The starting design was a 94-residue minibinder modelled against an SMI1/KNR4 family protein, which it met with its first helix and several of its strands.

Target sequence: MTSEPPYADRFLGEFRELEHGNPDGPSLIAAVRSEGHPYEADLVRYLRAGSVLAATGSAVYDFLSPTGEFIDGLHLLTDGEWFWHTDLAHYVERYHVPVDDRFVDHARHRGWIPPQLCDDQLMQIADTLFPGDEA

Starting design: RIPILKKDYDSVEIFPNKEYGLYARIRTKNGKLAIFYIKIEDKPDKVKILSAKKIDDFFIVKVEAKYYIYILIFKLENGKYYLYSVEKEPKKLQ

Predicted starting complex, target first:
Amino acid sequence: MTSEPPYADRFLGEFRELEHGNPDGPSLIAAVRSEGHPYEADLVRYLRAGSVLAATGSAVYDFLSPTGEFIDGLHLLTDGEWFWHTDLAHYVERYHVPVDDRFVDHARHRGWIPPQLCDDQLMQIADTLFPGDEA
Amino acid sequence: RIPILKKDYDSVEIFPNKEYGLYARIRTKNGKLAIFYIKIEDKPDKVKILSAKKIDDFFIVKVEAKYYIYILIFKLENGKYYLYSVEKEPKKLQ
């Protein structure tokens, strides 16, 4: 019996330039496009409708903006299977940054509406991601 | 790979709780966990984090419940969070 860590490849937008990203991840600067896919508006709405799994006290600013435009608080969002941060939707909308095609297909099959997660589902996901909690 | 969020940031998770009203879990960037059962008036079925902000040693979290928005203030002392205050505002849409 073998298994991968749960959700191992289900984190979106882990760009190496971002403090909350992944230093081994892809370049945000290189990901900028001149125009978005036809589904961009649906994708942005889907990303913004994610459930807040965990919130931080920190803010995120537009790394690509010359003035460092404020985006939002830095939070971890989910639809139950995929995970991202609050600034991803901004980069998709403003800079047409692409996301994993598997996620796009997943969101499309849900009609571009993320599921409404109950609190037990959110707690189970949090326990899986952040092991070491007392039961 | 787990997002860097839990290593580089203090974070909070908020859930409804049938007995008290709110259940909160705060993790420091060092991985220490604090658990809070917070008594509130609403008895909500669902809650939503509206915002979170850390200013100095205070972690300020706004949570939307059934009838109120709660302002939860946690204070960090000696590497551990304590519940400092609970305030509420009525929701403008109700």
């Amino acid at each position: 019996m073998t298994s991968e860590p749960p959700y191992a490849d289900r984190f979106l937008g882990e760009f190496r330039e971002l403090e909350h990203g992944n230093p081994d991840g892809p370049s945000l600067i290189a990901a900028v496009r001149s125009e978005g896919h036809p589904y961009e508006a649906d994708l942005v709405r889907y990303l913004r409708a994610g459930s807040v799994l965990a919130a931080t006290g920190s803010a995120v600013y537009d790394f690509l903006s010359p003035t460092g435009e404020f985006i939002d608080g830095l939070h971890l969002l989910t639809d139950g299977e995929w995970f991202w941060h609050t600034d991803l939707a901004h980069y998709v909308e403003r800079y047409h940054v692409p996301v994993d095609d598997r996620f796009v297909d997943h969101a499309r099959h849900r009609g571009w509406i993320p599921p409404q997660l109950c609190d037990d589902q959110l707690m189970q996901i949090a326990d899986t991601l952040f092991p070491g909690d007392e039961a | 790979r787990i997002p860097i969020l839990k290593k580089d940031y203090d974070s909070v998770e908020i859930f409804p709780n049938k007995e008290y009203g709110l259940y909160a879990r705060i993790r420091t960037k060092n991985g220490k966990l604090a658990i809070f059962y917070i008594k509130i008036e609403d008895k909500p079925d669902k809650v939503k984090i509206l915002s979170a902000k850390k200013i100095d040693d205070f972690f300020i979290v706004k949570v939307e419940a059934k009838y109120y928005i709660y302002i939860l203030i946690f204070k960090l002392e000696n590497g551990k969070y304590y519940l400092y205050s609970v305030e509420k505002e009525p929701k403008k849409l109700q």

Binder V12 and K54 formed backbone hydrogen bonds with target A55 and G57, respectively, and binder L5, Y9, E13, I49 and F59 gathered around target residues V52 to S58. Binder F15, P16 and Y23 lay against the target helix bearing D119, L122 and M123, while binder R25 formed a salt bridge with target D127. All structures and binding outcomes described here are predictions, unsupported by any affinity measurement. Each variant was made from, and compared with, the best binder up to that point, termed the current lead.

L5F was predicted to bind better than the starting design. In the binder's first helix, leucine had touched target T56 and L76. Phenylalanine kept both and also reached target A54, L74, H75 and H85, suggesting that the ring filled this largely nonpolar patch more completely. The variant became the current lead.

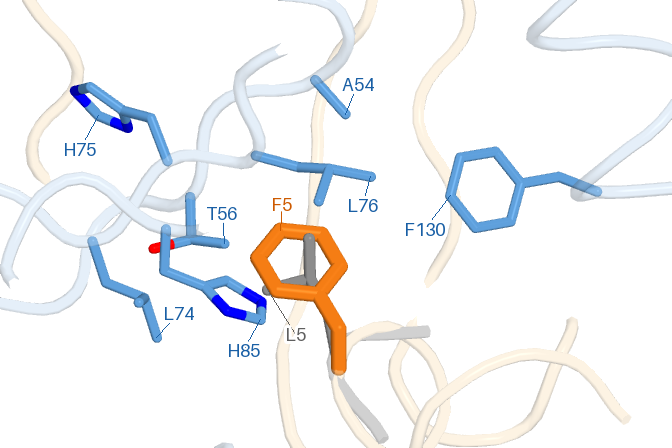
L5F with target A54, T56, L74, H75, L76, H85 and F130, showing the old side chain in gray, the new one in orange and target residues in blue. In every panel, a dashed line is a polar contact in that particular model; some don't hold up in repeat predictions, and the text doesn't count them.

I4P was predicted to be tolerated, without benefit, and was not kept. This helix position exchanged contact with target N22 for target F11, L76 and F130. Elsewhere, binder E13 gained contact with target F130 as binder K6 lost it, and binder Y9 parted from target H20. The gains and losses may have cancelled out.

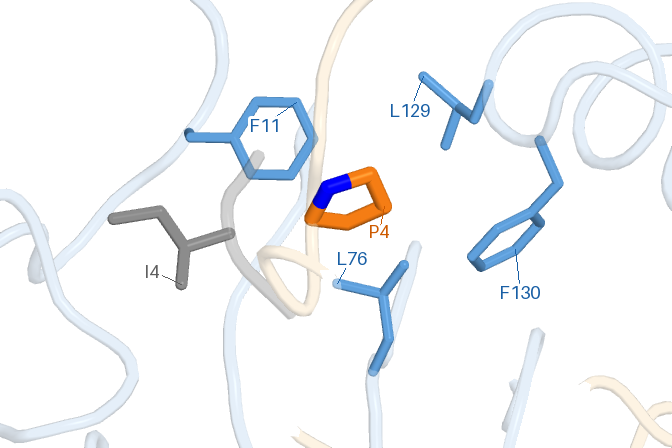
I4P with target F11, L76, L129 and F130, the old binder superimposed on the new pose.

D10V greatly underperformed the current lead in silico. The loop aspartate had only grazed target A55, T56 and G57, yet the variant could not be placed reliably on the target. Such faint contacts did not explain the result, although a branched, nonpolar valine may have suited the loop poorly.

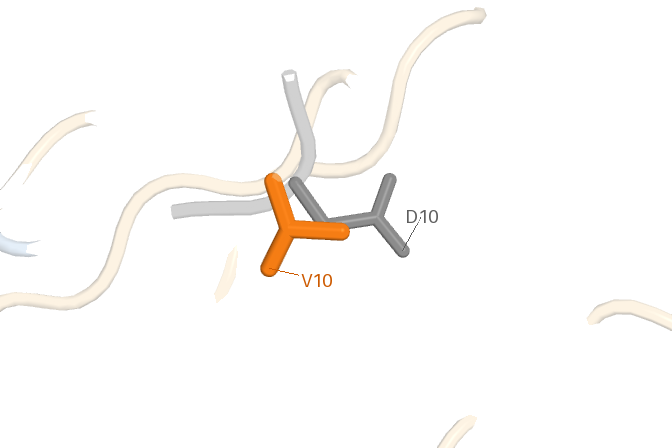
D10V, with the variant superimposed on the earlier design's pose.

The predicted effect of E13F was strongly negative. Glutamate in the first strand had rested on target A54, whereas phenylalanine reached target L53, L122, M123 and A126. Binder F5 traded target L74 for F130, binder R27 gained a hydrogen bond to the backbone of target P131, and binder K54 lost its packing against target G57. The ring may have unsettled neighbouring interactions, but the contacts offered no clear reason for so large a loss.

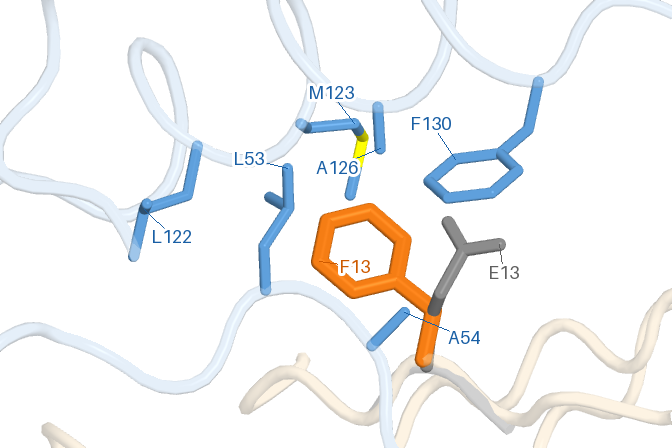
E13F with target L53, A54, L122, M123, A126 and F130.

D8K/S11F outperformed the current lead in silico and was carried forward alongside L5F. Binder D8, in the helix, had scarcely met target E19; lysine formed a hydrogen bond to that residue's backbone and removed a like charge from its vicinity. In the first strand, serine had skimmed target A55 and T56, while phenylalanine settled against target A54, T56 and F130, plausibly burying more nonpolar surface. Neither change was tested alone, so the credit could not be divided.

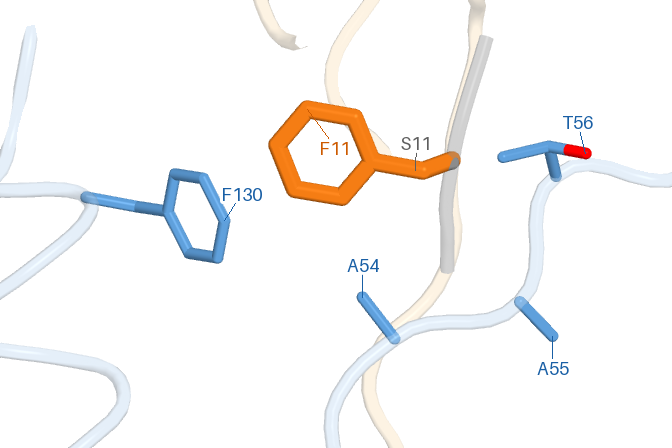
S11F with target A54, A55, T56 and F130.

F59T was predicted to bind far worse. Phenylalanine in the fifth strand had covered target T56 and G57, and with threonine no dependable binding arrangement emerged. Glycine leaves the backbone accessible to a flat ring, and threonine was probably too small to cover it.

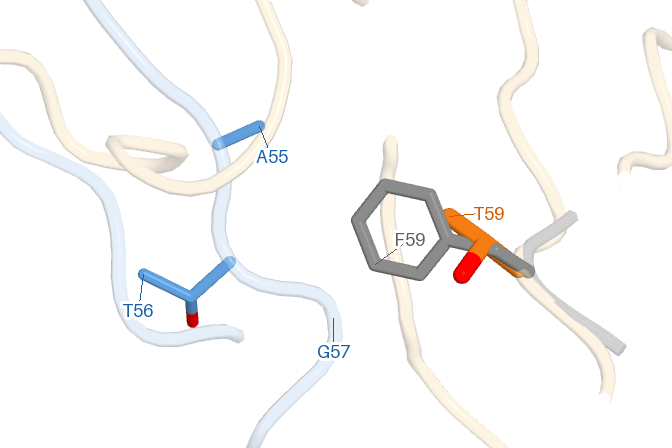
F59T superimposed on the earlier design's pose, with target A55, T56 and G57.

K32P/A52E was predicted to be severely damaging. Binder K32 had made no persistent target contact, and binder A52 had lightly brushed target A55, G57 and H75; the variant's placement was uncertain. Proline could have disrupted the third strand, or glutamate in the fourth could have crowded the interface with a charged group.

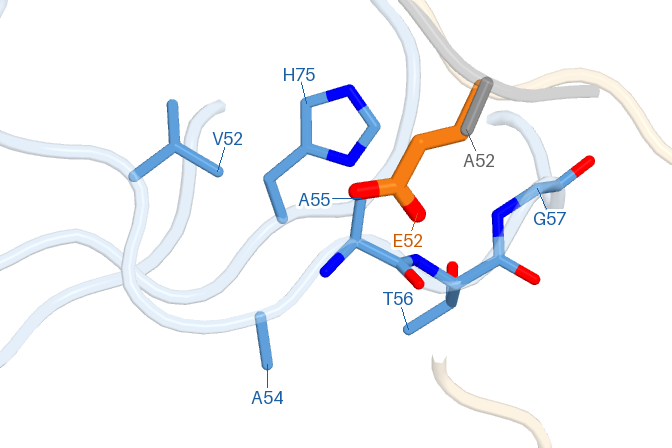
A52E superimposed on the earlier design's pose, with target V52, A54, A55, T56, G57 and H75.

With I2Q/K46N, the modelled interaction was essentially unchanged, and the current lead stood. Binder position 2 stayed in marginal contact with target L129 and now also grazed P131. Loop position 46 remained near target L117 and D119 but no longer Q116. Both sites appeared peripheral enough to accept a neutral polar residue.

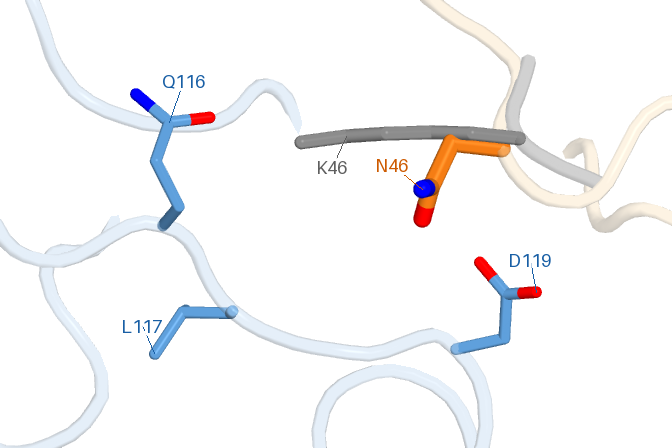
K46N with target Q116, L117 and D119.

Y9L/I49V made the modelled interaction much weaker. The loop tyrosine had spanned target T56, S58 and L74, of which leucine retained only T56. In the fourth strand, valine kept isoleucine's contact with target V52 but lost A55. Both smaller side chains probably left gaps, though their separate costs were unknown.

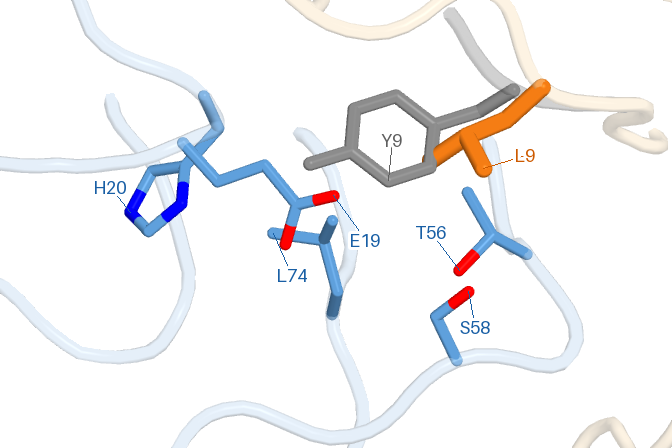
Y9L with target E19, H20, T56, S58 and L74.

P16H/K46E underperformed by a wide margin in silico. Proline in the first strand had sat against target D119, which histidine hardly reached, and glutamate lost the lysine's faint contacts with target Q116, L117 and D119. The binder shifted, separating its F5 from target L76 and breaking the backbone hydrogen bond between its K54 and target G57. Poor histidine fit or repulsion between the new glutamate and target D119 could have been responsible.

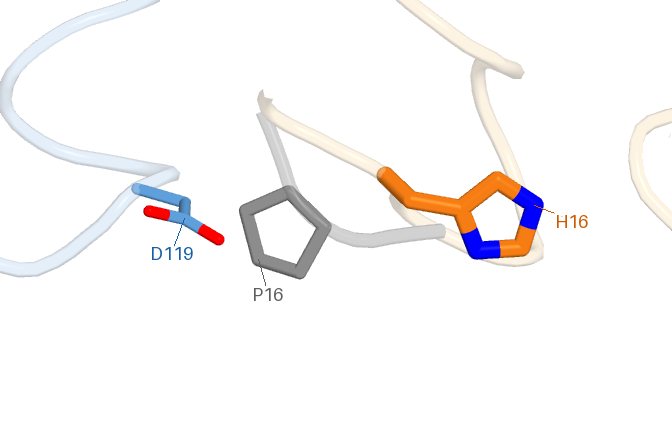
P16H with target D119.

For E13K/F59I, the predicted effect was sharply negative. Binder E13 had contacted target A54, and binder F59 target T56 and G57, but the variant gave no trustworthy complex. Loss of the ring was a plausible cause, as in F59T, although the charge reversal may also have contributed.

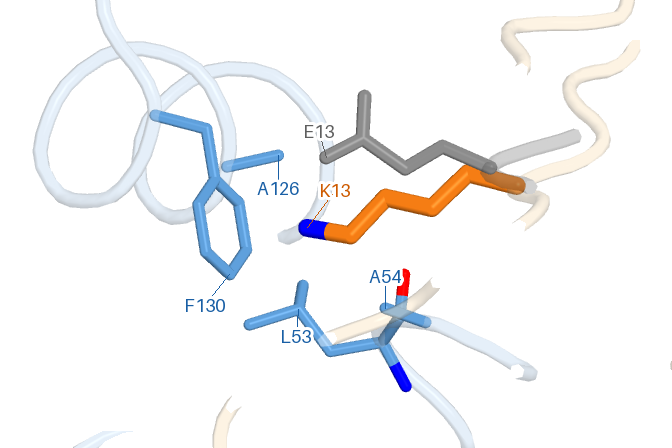
E13K superimposed on the earlier design's pose, with target L53, A54, A126 and F130.

I4W/Y23F was predicted to bind much worse. In the current lead, I4 lay at the fringe of target G21 and P23, and Y23 of the binder's second strand leaned on target M123. The variant could not be positioned with confidence, leaving open whether the bulk of tryptophan or the missing tyrosine hydroxyl was at fault.

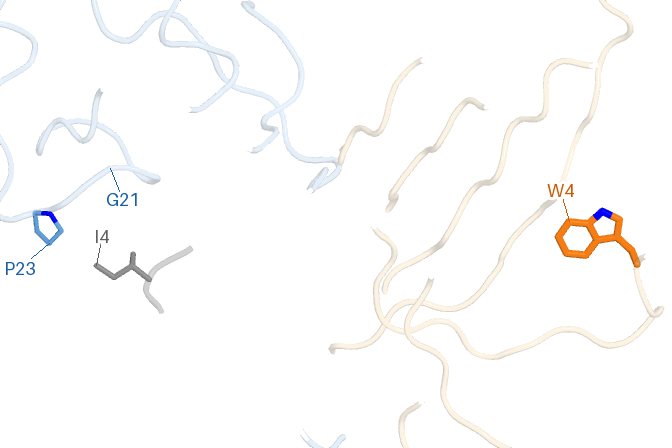
I4W superimposed on the earlier design's pose, with target G21 and P23.

R1N/L33Y performed about as well as the current lead in silico and was not adopted. Asparagine gave up the arginine's salt bridge to target E14 and its packing on target N22, leaving only glancing contacts. In the third strand, tyrosine lay against target G132 and D133, where leucine had just reached D133. Either the effects offset each other or neither mattered much.

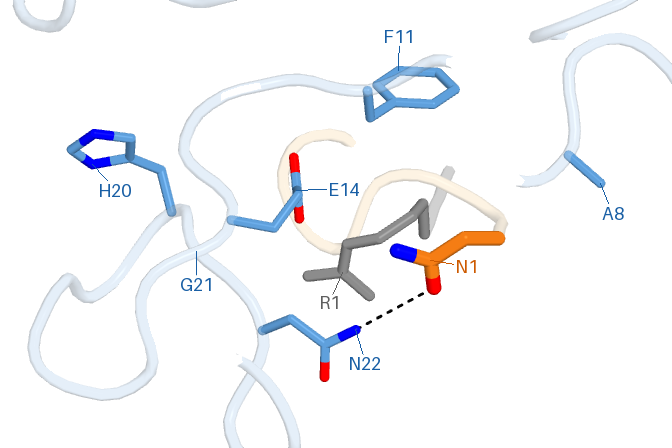
R1N with target A8, F11, E14, H20, G21 and N22.

Y9H had a neutral predicted effect, so tyrosine was retained. Histidine preserved the packing against target T56 and L74 and replaced that on target S58 with a hydrogen bond. A smaller polar ring could apparently do the same job.

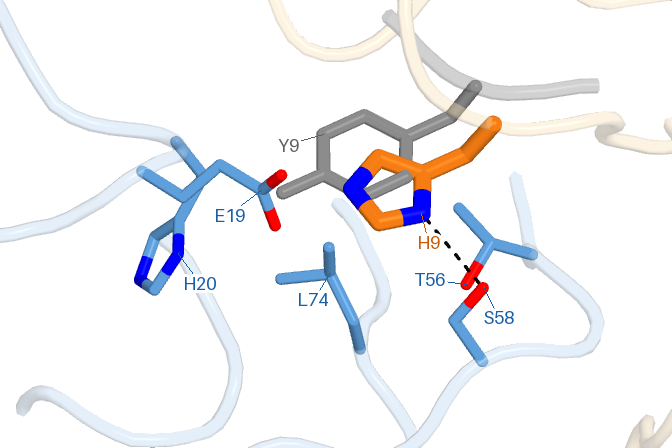
Y9H with target E19, H20, T56, S58 and L74.

P16Y/F59H was predicted to be highly damaging. The original proline had met target D119 and the phenylalanine target T56 and G57, whereas the variant had no reliable placement. Tyrosine may have been too large at position 16, or histidine too polar at 59.

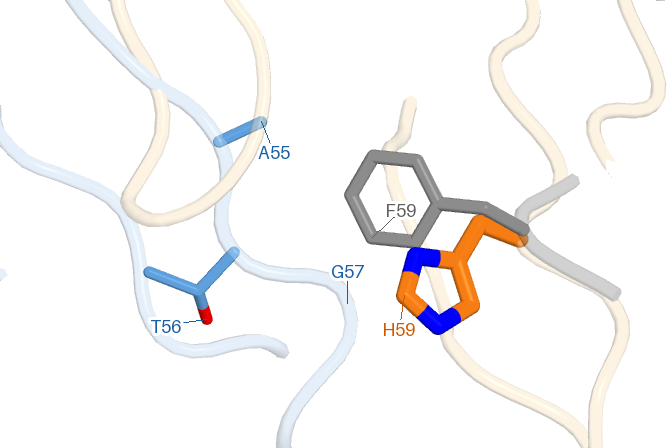
F59H superimposed on the earlier design's pose, with target A55, T56 and G57.

I49L was predicted to bind about as well as the current lead and was set aside. Leucine kept the contacts with target V52 and A55 and added A54, while binder A52 closed onto target A55. The site seemed to accept another aliphatic residue of equal size without rewarding the extra contact.

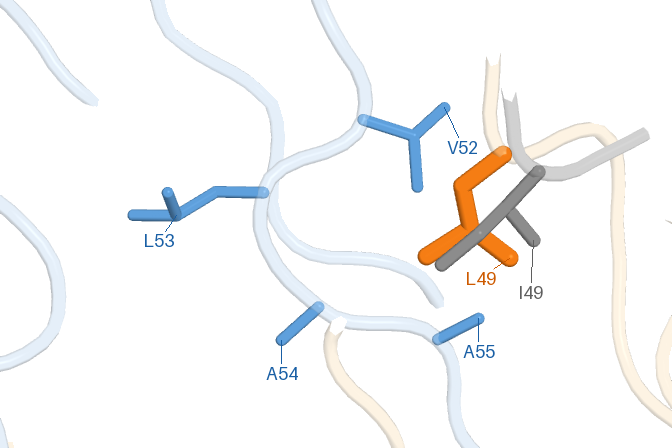
I49L with target V52, L53, A54 and A55.

The modelled interaction became far weaker with F59N. Asparagine made no lasting target contact where phenylalanine had covered target T56 and G57, and the binder moved on the target. Together with F59T, this suggested that the large nonpolar ring helped hold the binder in position.

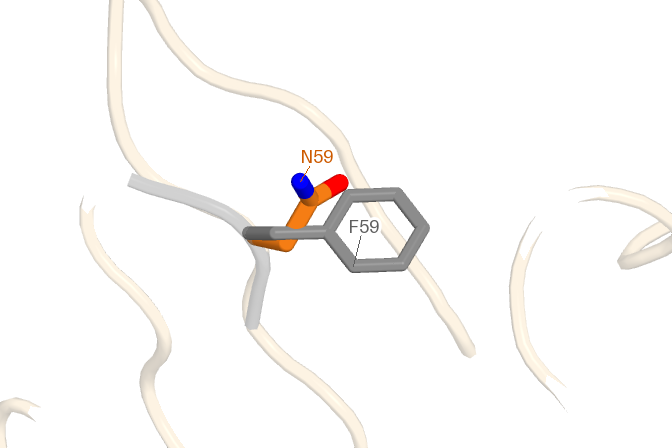
F59N, with the old binder superimposed on the new pose.

K8R/R25M was predicted to bind worse. Arginine at position 8 preserved the hydrogen bond to the backbone of target E19, but methionine in the second strand lost the salt bridge to target D127 and found no stable contact instead. The missing charge pair was the likelier cause, although it was not isolated.

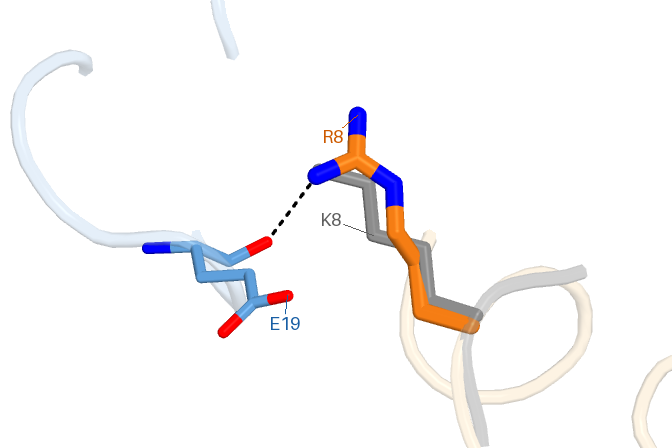
K8R with target E19.

I2F left predicted binding about the same and was not carried forward. Isoleucine had only brushed target L129, and phenylalanine made similarly slight contact with target F11 and L129, so the larger ring probably buried little additional surface.

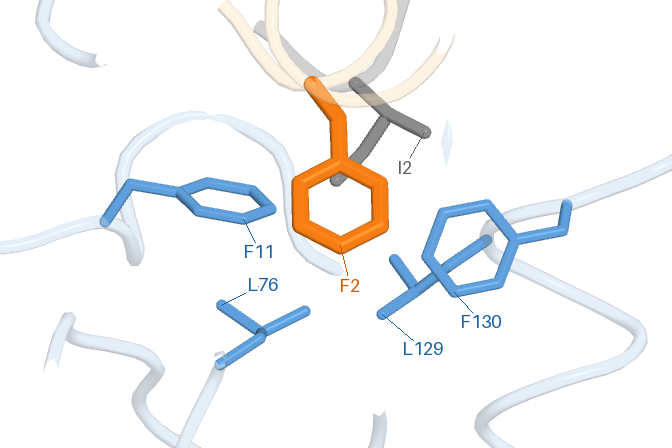
I2F with target F11, L76, L129 and F130.

The best design overall carried L5F/D8K/S11F. It was predicted to bind far better than the starting design, and its interface was modelled with confidence.

Final design: RIPIFKKKYDFVEIFPNKEYGLYARIRTKNGKLAIFYIKIEDKPDKVKILSAKKIDDFFIVKVEAKYYIYILIFKLENGKYYLYSVEKEPKKLQ

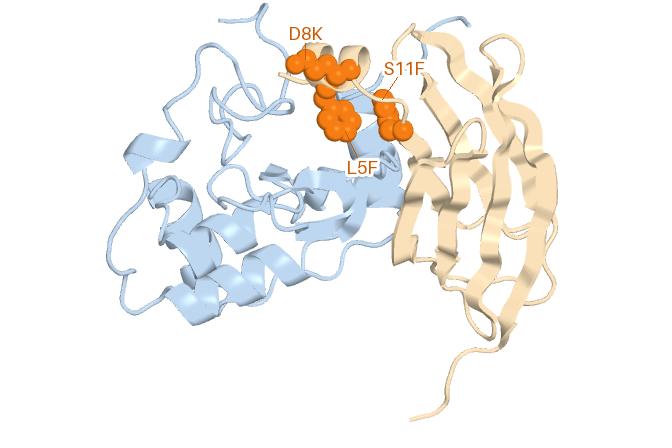
The final complex, with the target in pale blue, the binder in pale orange and the side chains changed by L5F/D8K/S11F as orange spheres.

The predictions favored a binder that paired its backbone with target A55 and G57, through V12 and K54, and surrounded that stretch with rings and nonpolar side chains. Phenylalanine was preferred at binder position 5, against target T56, L76, H85 and F130, and at 59, over target T56 and G57. Binder F11, against target A54, T56 and F130, and binder K8, bonded to the backbone of target E19, were favored as a pair. Position 9 accepted tyrosine or histidine, and position 49 isoleucine or leucine. Along the target helix, the best design kept its own F15, P16 and Y23 for packing and a positive R25 opposite target D127, while its R27 hydrogen-bonded to the backbone of target F130 and P131.

The predictions disfavored small polar residues at binder position 59, valine at 10 and phenylalanine at 13. They also argued, from paired changes only, against trimming positions 9 and 49 together, replacing P16 or removing the charge at 25, and against K32P/A52E, E13K/F59I and I4W/Y23F. Changes at peripheral binder positions 1, 2 and 33 brought no predicted gain, and added contact alone was an unreliable guide to better predicted binding.